Biochemist: What is the target, and where does our binder sit on it?

Structural biologist: It is a TfoX C-terminal domain-containing protein from Catenulispora. The site is mostly helical, mixing charged side chains, many of them glutamates, with hydrophobic ones. Every structure and outcome we discuss is computed rather than measured.

Biochemist: The target sequence is: MSSTETVTLIQNAVNIGPVLTQRLRDVGVTTLDEVRERGAIEVWQLIAHTAEGNECAHMLLALEGALRGQRWTSIPRSERDALLVEVGLKDASELRAPKKR

Our binder is a nanobody, starting as: AVQLQASGGGFVQPGGSLRLSCAASGFTFSKYVMGWFRQAPGKEREFVSAITGRIGLAYYADSVKGRFTISRDNSKNTVYLQMNSLRAEDTATYYCAASRLLVLYNLGKYDYWGQGTQVTVSS

Predicted starting complex, target first:
Amino acid sequence: MSSTETVTLIQNAVNIGPVLTQRLRDVGVTTLDEVRERGAIEVWQLIAHTAEGNECAHMLLALEGALRGQRWTSIPRSERDALLVEVGLKDASELRAPKKR
Amino acid sequence: AVQLQASGGGFVQPGGSLRLSCAASGFTFSKYVMGWFRQAPGKEREFVSAITGRIGLAYYADSVKGRFTISRDNSKNTVYLQMNSLRAEDTATYYCAASRLLVLYNLGKYDYWGQGTQVTVSS
């Protein structure tokens, strides 16, 4: 059997559980490549109204982590915070400089 | 095809100023983090500055804070680096880079790179 390129269904992506899967399906997003093409923030904006507080923030981090292929808790703190500031869920005055590498 | 074209480098005395530009094409500029990196001969490429796509939030290496200012003009698909109070240690080839992900300092995660522009600061 020859290899074929496979589509990653959104429910099979890292960080994406059943509730987030359904919210994404409701706006026509069913594959990880669709999230990659549109962008994590842009896709999150379509569904942000469905959640409040920490859940809303975690949805954004989940989408970013899925695109990185890693658990969202493994994203460096400085980058998680920057992402939340980018969408107005965290105040820019709360940012800290990341450690040098 | 994606292209990043850096320009504006040159020869300048210590204390002087230069403004670098990086014109981008081939992607939706406003969705990308744009970064500036530099590499001096015999050294590793290092982070200088980055600016996010949506709200334009700027980040800087400690060595350039207060002297360099990054900005972007989404209508011209261009990112800028204003470099003031230049020092000999700022001598390097400066590269612009772009990432769709909200990476800042990790040069290994930037997707696209320009050819660079030379900045030489000499007394």

Numbering runs sequentially along each chain, not by an antibody scheme. Are Thr52Ile in CDR2 and Leu104Lys in CDR3 predicted to let it engage the target more strongly?

Structural biologist: Thr52 lies against target Glu86 and hydrogen-bonds to it, while Leu104 grazes target Glu79 and Ala82. No, predicted binding is weaker, so the start remains our working design. The variant has no reliable placement. Isoleucine cannot make threonine's hydrogen bond, which may matter, but either change could be responsible.

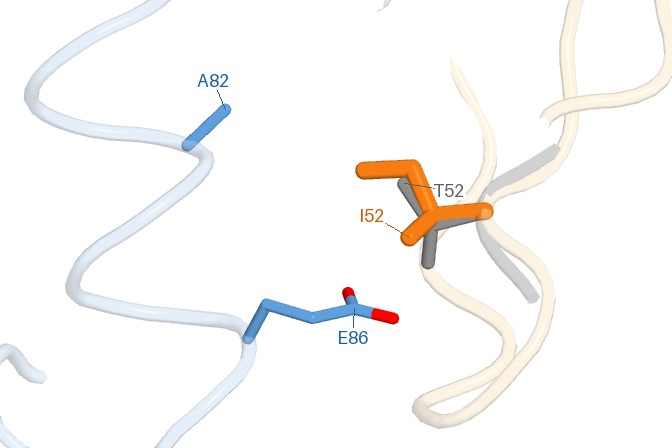
Thr52Ile laid onto the earlier design's pose, with the old side chain gray, the new one orange, and target Ala82 and Glu86 blue. Only one of the repeated predictions is pictured each time, with dashes for its possible hydrogen bonds; the text counts only contacts that most of the models share.

Biochemist: Do Tyr105Asp and Leu107Pro, both in CDR3, push the predicted affinity up or down?

Structural biologist: Tyr105 rests on target Pro98, and Leu107 has no consistent contact. Predicted affinity goes up a long way, making this the working design. Asp105 still meets Pro98, Pro107 has no steady partner, and binder Leu104 gains contact with target Ser78 and Pro98. Asp105 also sits near target Glu79, where like charges should repel. Proline may favor a better-fitting loop shape, but neither change can be credited alone.

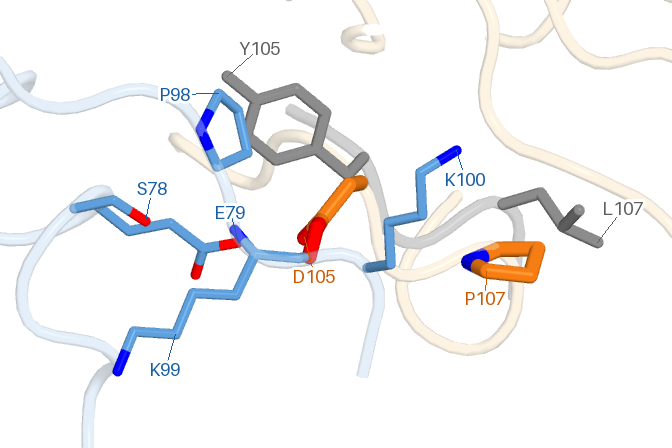
Tyr105Asp and Leu107Pro with target Ser78, Glu79, Pro98, Lys99 and Lys100.

Biochemist: Would swapping the working design for the Leu101Trp variant improve our hit?

Structural biologist: Leu101, in CDR3, nestles against target Glu64 and Leu67. No, the prediction is a large setback, with no dependable pose. The indole ring is probably too bulky for the space leucine fills.

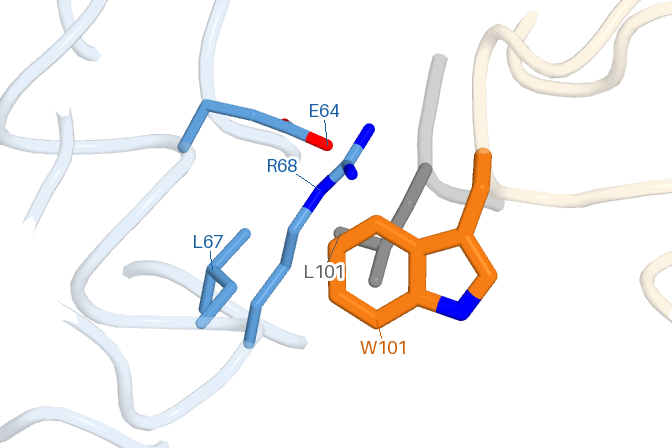
Leu101Trp with target Glu64, Leu67 and Arg68.

Biochemist: Is Val103Thr, also in CDR3, expected to strengthen engagement?

Structural biologist: Val103 only brushes target Arg68 and Glu79. Yes, modelled binding is stronger, and we carry the change forward. Thr103 hydrogen-bonds to Glu79. Threonine has nearly valine's shape, so it likely adds a donor for the carboxylate without disturbing the fit.

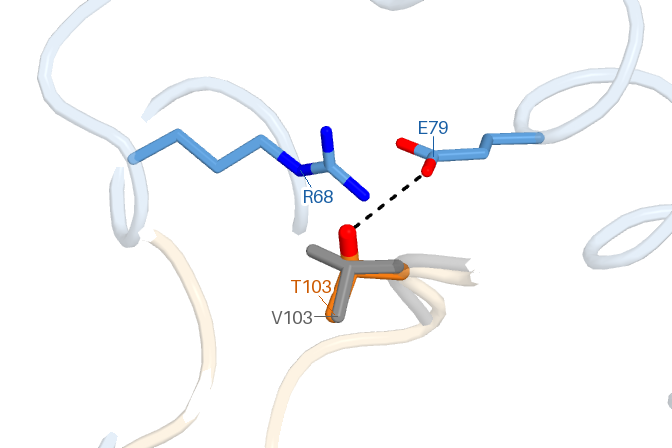
Val103Thr with target Arg68 and Glu79.

Biochemist: I'd welcome your opinion on which way Arg54Met with Thr103Met moves the computed affinity.

Structural biologist: Arg54, in CDR2, hydrogen-bonds to target Gln45 and lies along target Glu86, bonding to it through the backbone. Thr103 has its bond to target Glu79. Computed affinity goes sharply down, and the pose is uncertain. Methionine can replace neither side-chain hydrogen bond, so both changes may contribute.

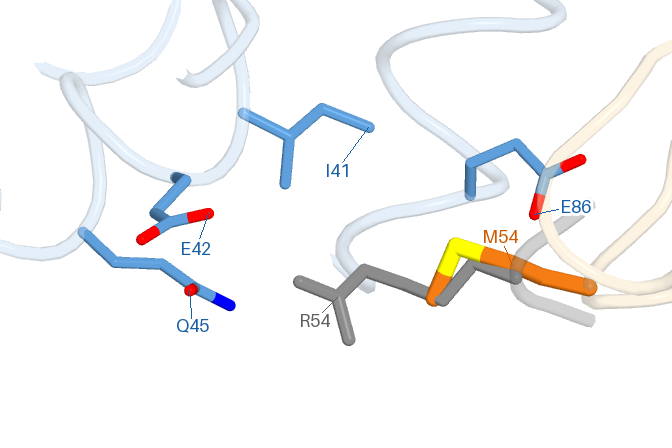
Arg54Met with target Ile41, Glu42, Gln45 and Glu86.

Biochemist: Would a variant with Arg54Lys and Tyr59Ala, both in CDR2, be an improvement?

Structural biologist: Arg54 holds target Gln45 and Glu86, while Tyr59 just skims target Ala82 and Leu95. No, it is predicted to be a lateral move, so the working design stays. Lys54 keeps the packing and backbone bond with Glu86 but loses Gln45, and Ala59 makes no lasting contact. Neither the Gln45 bond nor the tyrosine ring seems essential here, unless the changes offset each other.

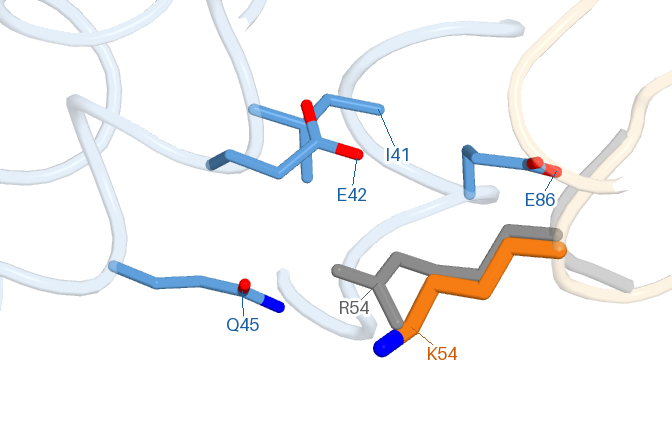
Arg54Lys with target Ile41, Glu42, Gln45 and Glu86.

Biochemist: Will Leu57Lys in CDR2 and Leu104Pro in CDR3 give stronger modelled binding?

Structural biologist: Leu57 leans on target Val85, and Leu104 sits against target Glu79, making a backbone hydrogen bond to it. No, modelled binding is far weaker, without a convincing pose. Proline has no amide hydrogen to offer Glu79, and lysine brings charge to a hydrophobic contact. Either could explain the loss.

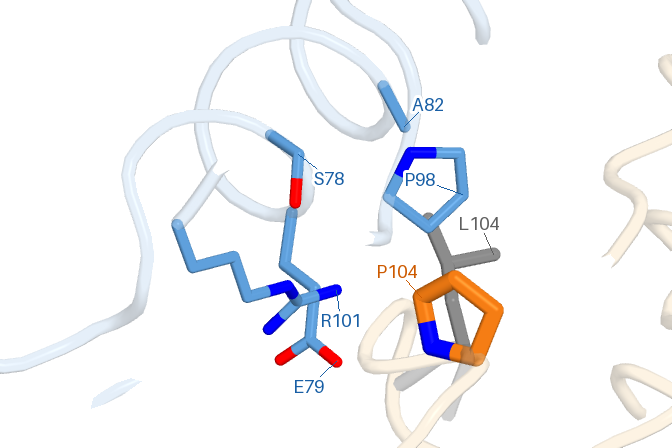
Leu104Pro laid onto the earlier design's pose, with target Ser78, Glu79, Ala82 and Pro98.

Biochemist: Do the CDR3 changes Leu102Tyr and Lys109Asp raise or lower the expected affinity?

Structural biologist: Leu102 tucks against target Ala82, Leu83 and Glu86, with backbone hydrogen bonds to target Glu64 and Arg68. Lys109 hardly reaches target Arg68 and Gln70. Expected affinity falls steeply. Tyr102 keeps the backbone bonds but trades Ala82 for target Ile41, and Asp109 lies near target Glu79. Crowding by the ring or repulsion between the acids may outweigh the gains elsewhere, which include a salt bridge from binder Lys31 to target Glu42.

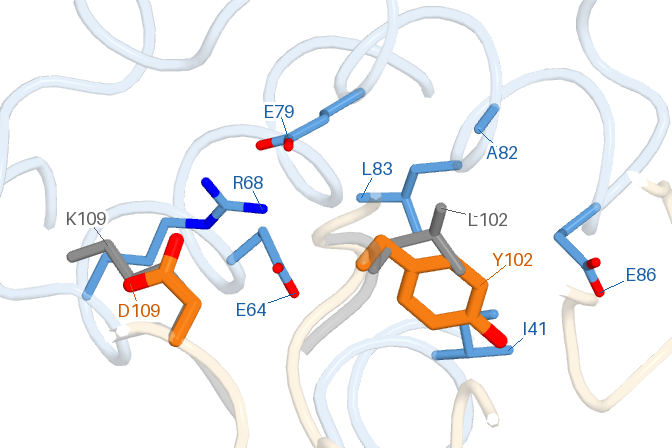
Leu102Tyr and Lys109Asp with target Ile41, Glu64, Arg68, Glu79, Ala82, Leu83 and Glu86.

Biochemist: Would we do better by switching to Arg54Thr with Leu101Ala?

Structural biologist: Arg54 contacts target Gln45 and Glu86, and Leu101 fits against target Glu64, Leu67 and Arg68. No, a major setback is predicted, and the binder cannot be placed with confidence. Both replacements are shorter, so lost packing in either loop is plausible.

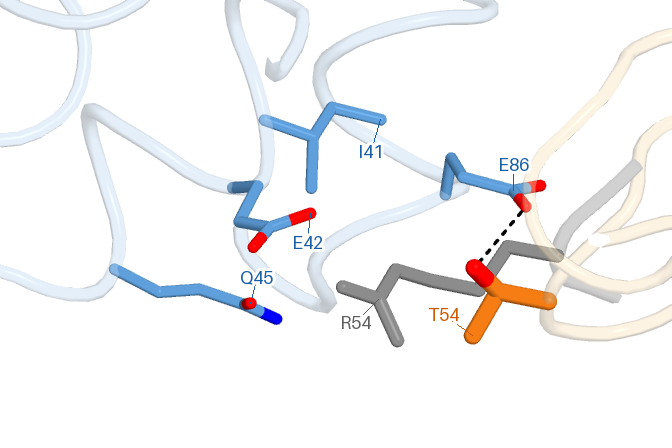
Arg54Thr with target Ile41, Glu42, Gln45 and Glu86.

Biochemist: Is Ile55Phe, in CDR2, predicted to tighten the binder's hold?

Structural biologist: Ile55 touches target Val85 and Glu86, and its backbone hydrogen-bonds to Glu86. No, the predicted hold is much weaker, with no trustworthy pose. A rigid ring may keep this stretch of backbone from approaching Glu86.

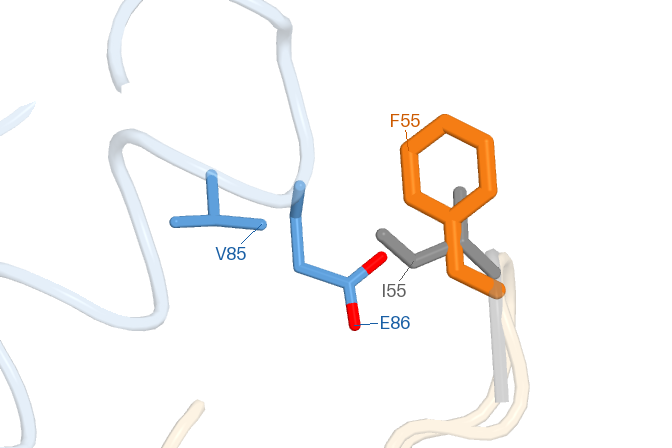
Ile55Phe with target Val85 and Glu86.

Biochemist: Does Ile55Ala push the computed affinity up or down?

Structural biologist: It replaces that same isoleucine against target Val85 and Glu86. Computed affinity goes up, and this becomes the working design. Ala55 keeps the Val85 contact and the backbone bond to Glu86, while binder Lys31 and Arg54 gain salt bridges to target Glu42. Binder positions 52 and 55 stop packing against Glu86, and binder Arg100 loses its bond to the backbone of target Glu37. The smaller side chain may let the binder settle toward Glu42.

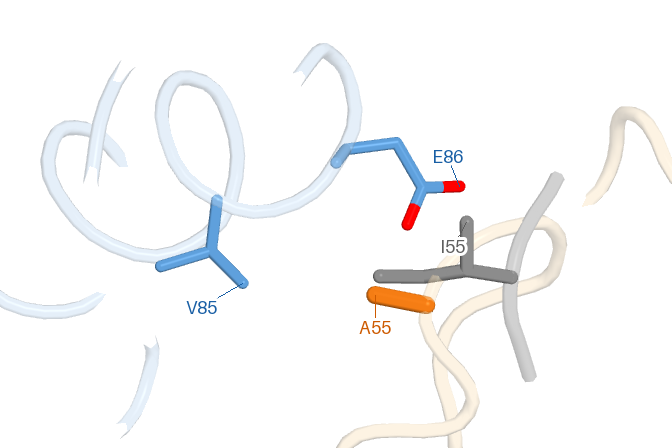
Ile55Ala with target Val85 and Glu86.

Biochemist: Would trading that design for the Tyr59Leu and Leu102Trp variant improve our hit?

Structural biologist: Tyr59 now rests on target Ala82, and Leu102 on target Ala82, Leu83 and Glu86. No, it is a large predicted setback. Leu59 has no stable contact, while Trp102 keeps leucine's contacts and adds target Ile41. Despite some new packing elsewhere, binder Thr52 and Gly53 lose their hydrogen bonds to Glu86, and binder Arg54 leaves Ile41. Tryptophan may displace CDR2, though Leu59 could share the blame.

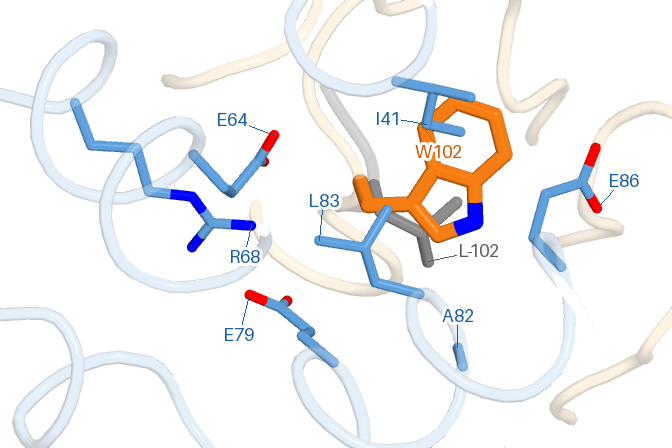
Leu102Trp with target Ile41, Glu64, Arg68, Ala82, Leu83 and Glu86.

Biochemist: Should we expect stronger engagement from Tyr59Trp with Leu102Arg?

Structural biologist: Both old residues touch target Ala82, with Leu102 also reaching target Leu83 and Glu86. No, expect far weaker engagement, and no clear pose emerges. Although the site is acidic, arginine here would probably bury its charge against nonpolar groups. The larger ring at binder position 59 may also interfere.

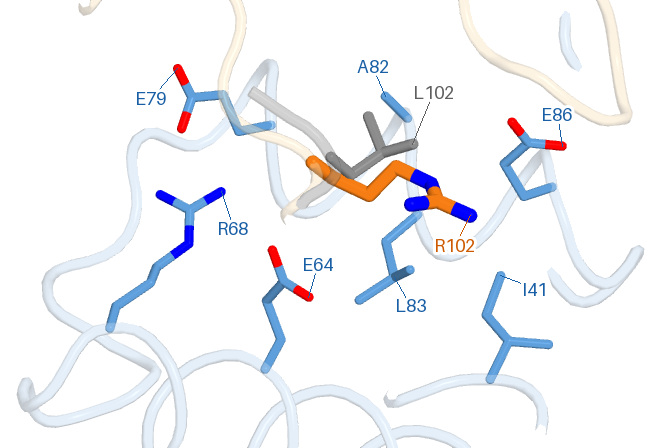
Leu102Arg with target Ile41, Glu64, Arg68, Ala82, Leu83 and Glu86.

Biochemist: Which way does Leu102Gly alone send the modelled affinity?

Structural biologist: Leu102 supplies that packing, plus its backbone bonds to target Glu64 and Arg68. Modelled affinity goes far down, leaving the placement unresolved. Glycine could in principle make those bonds, so the side chain seems necessary, whether to cover the hydrophobic patch or to steady the loop.

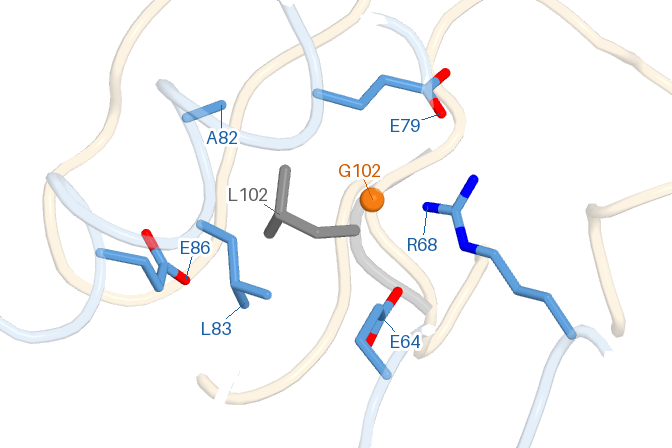
Leu102Gly laid onto the earlier design's pose, with target Glu64, Arg68, Ala82, Leu83 and Glu86.

Biochemist: Would Tyr59Ala with Leu101Asn make a better working design?

Structural biologist: Tyr59 meets target Ala82, and Leu101 lies across target Glu64, Leu67 and Arg68. No, the prediction is much worse, with no reliable contacts to read. Tyr59Ala is tolerated alongside Arg54Lys, which casts suspicion on the polar Asn101. However, Tyr59 touches the target less in that earlier design, so it may matter more now.

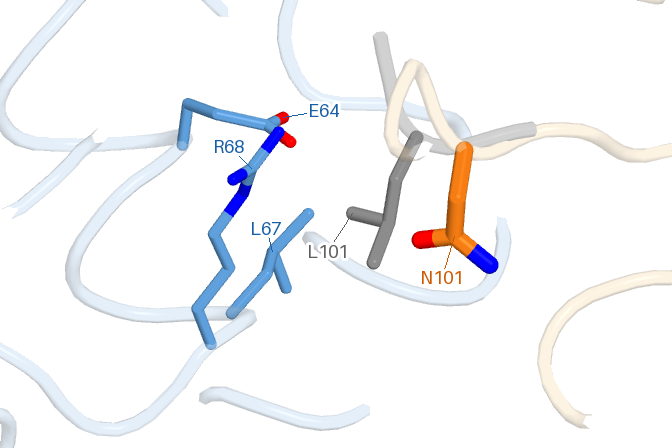
Leu101Asn with target Glu64, Leu67 and Arg68.

Biochemist: Will Thr52Tyr with Leu101Trp strengthen predicted binding?

Structural biologist: Thr52 hydrogen-bonds to target Glu86, and Leu101 sits on target Glu64, Leu67 and Arg68. No, predicted binding is far weaker, and the pose is doubtful. Leu101Trp fares badly alone in an earlier design and could account for this, so we learn little about Tyr52.

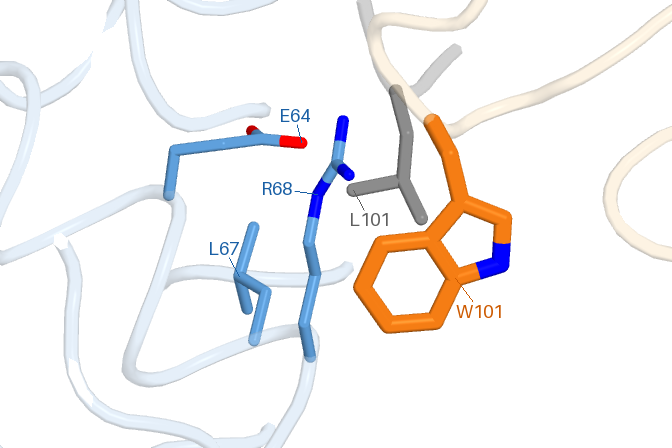
Leu101Trp with target Glu64, Leu67 and Arg68.

Biochemist: Does Ala55Asn move the expected affinity up or down?

Structural biologist: Ala55 touches target Val85 and bonds through its backbone to target Glu86. Expected affinity drops greatly. Asn55 keeps that bond, lies against Glu86 and adds a bond to its backbone, but leaves Val85. Binder Lys31 loses its salt bridge to target Glu42, binder Gly53 its bond to Glu86, and binder Leu104 its contact with target Ser78. Accommodating the larger, polar side chain seems to cost more than the new bond returns.

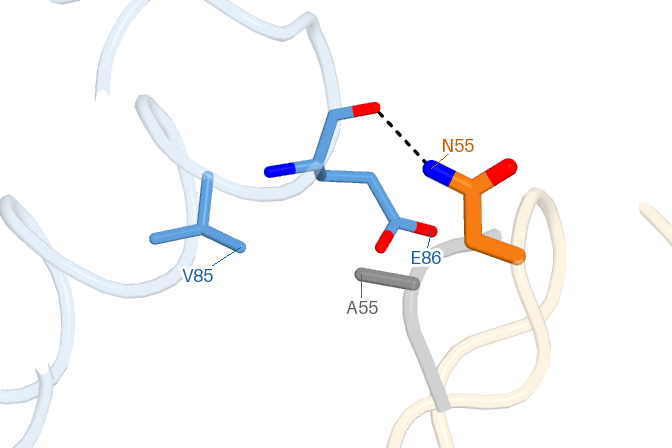
Ala55Asn with target Val85 and Glu86.

Biochemist: Which design ranks best overall?

Structural biologist: The one carrying Ile55Ala, Val103Thr, Tyr105Asp and Leu107Pro. It is predicted to bind far better than the start, with a confidently modelled interface. Its sequence is: AVQLQASGGGFVQPGGSLRLSCAASGFTFSKYVMGWFRQAPGKEREFVSAITGRAGLAYYADSVKGRFTISRDNSKNTVYLQMNSLRAEDTATYYCAASRLLTLDNPGKYDYWGQGTQVTVSS

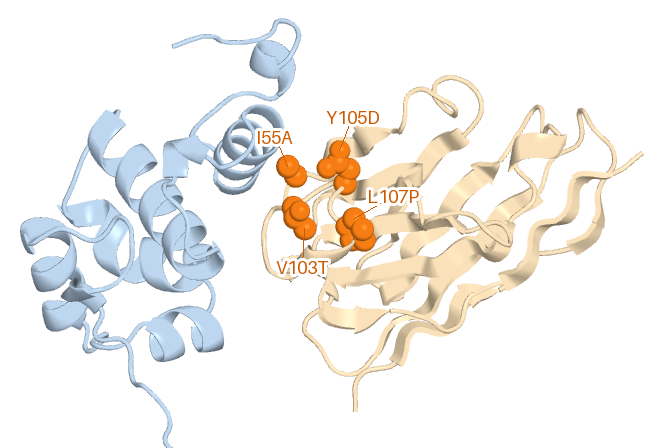
The whole final complex, with the target pale blue, the binder pale orange, and side chains that differ from the start as orange spheres.

Biochemist: So what does this target want from a binder?

Structural biologist: In CDR3, the predictions favor medium-sized aliphatic side chains: Leu101 against target Glu64, Leu67 and Arg68, and Leu102 against target Ala82, Leu83 and Glu86. Every variant replacing either fares much worse, though many carry a second change. Next to them, target Glu79 is best served by a small hydrogen-bond donor, binder Thr103, and by the backbone of binder Leu104. The binder's Asp105 and Pro107 are favored as a pair, for reasons the contacts only partly explain.

In CDR2, they favor Thr52's hydroxyl and the backbone of positions 53 to 55 gathered around target Glu86, with a small nonpolar Ala55 and hydrophobic Leu57 against target Val85. Positive side chains at binder positions 31 and 54 complement target Glu42. The predictions argue against bulk or polarity at binder positions 55, 101 and 102, against trimming either central leucine, and against adding a contact at the expense of the hydrogen bonds around target Glu86.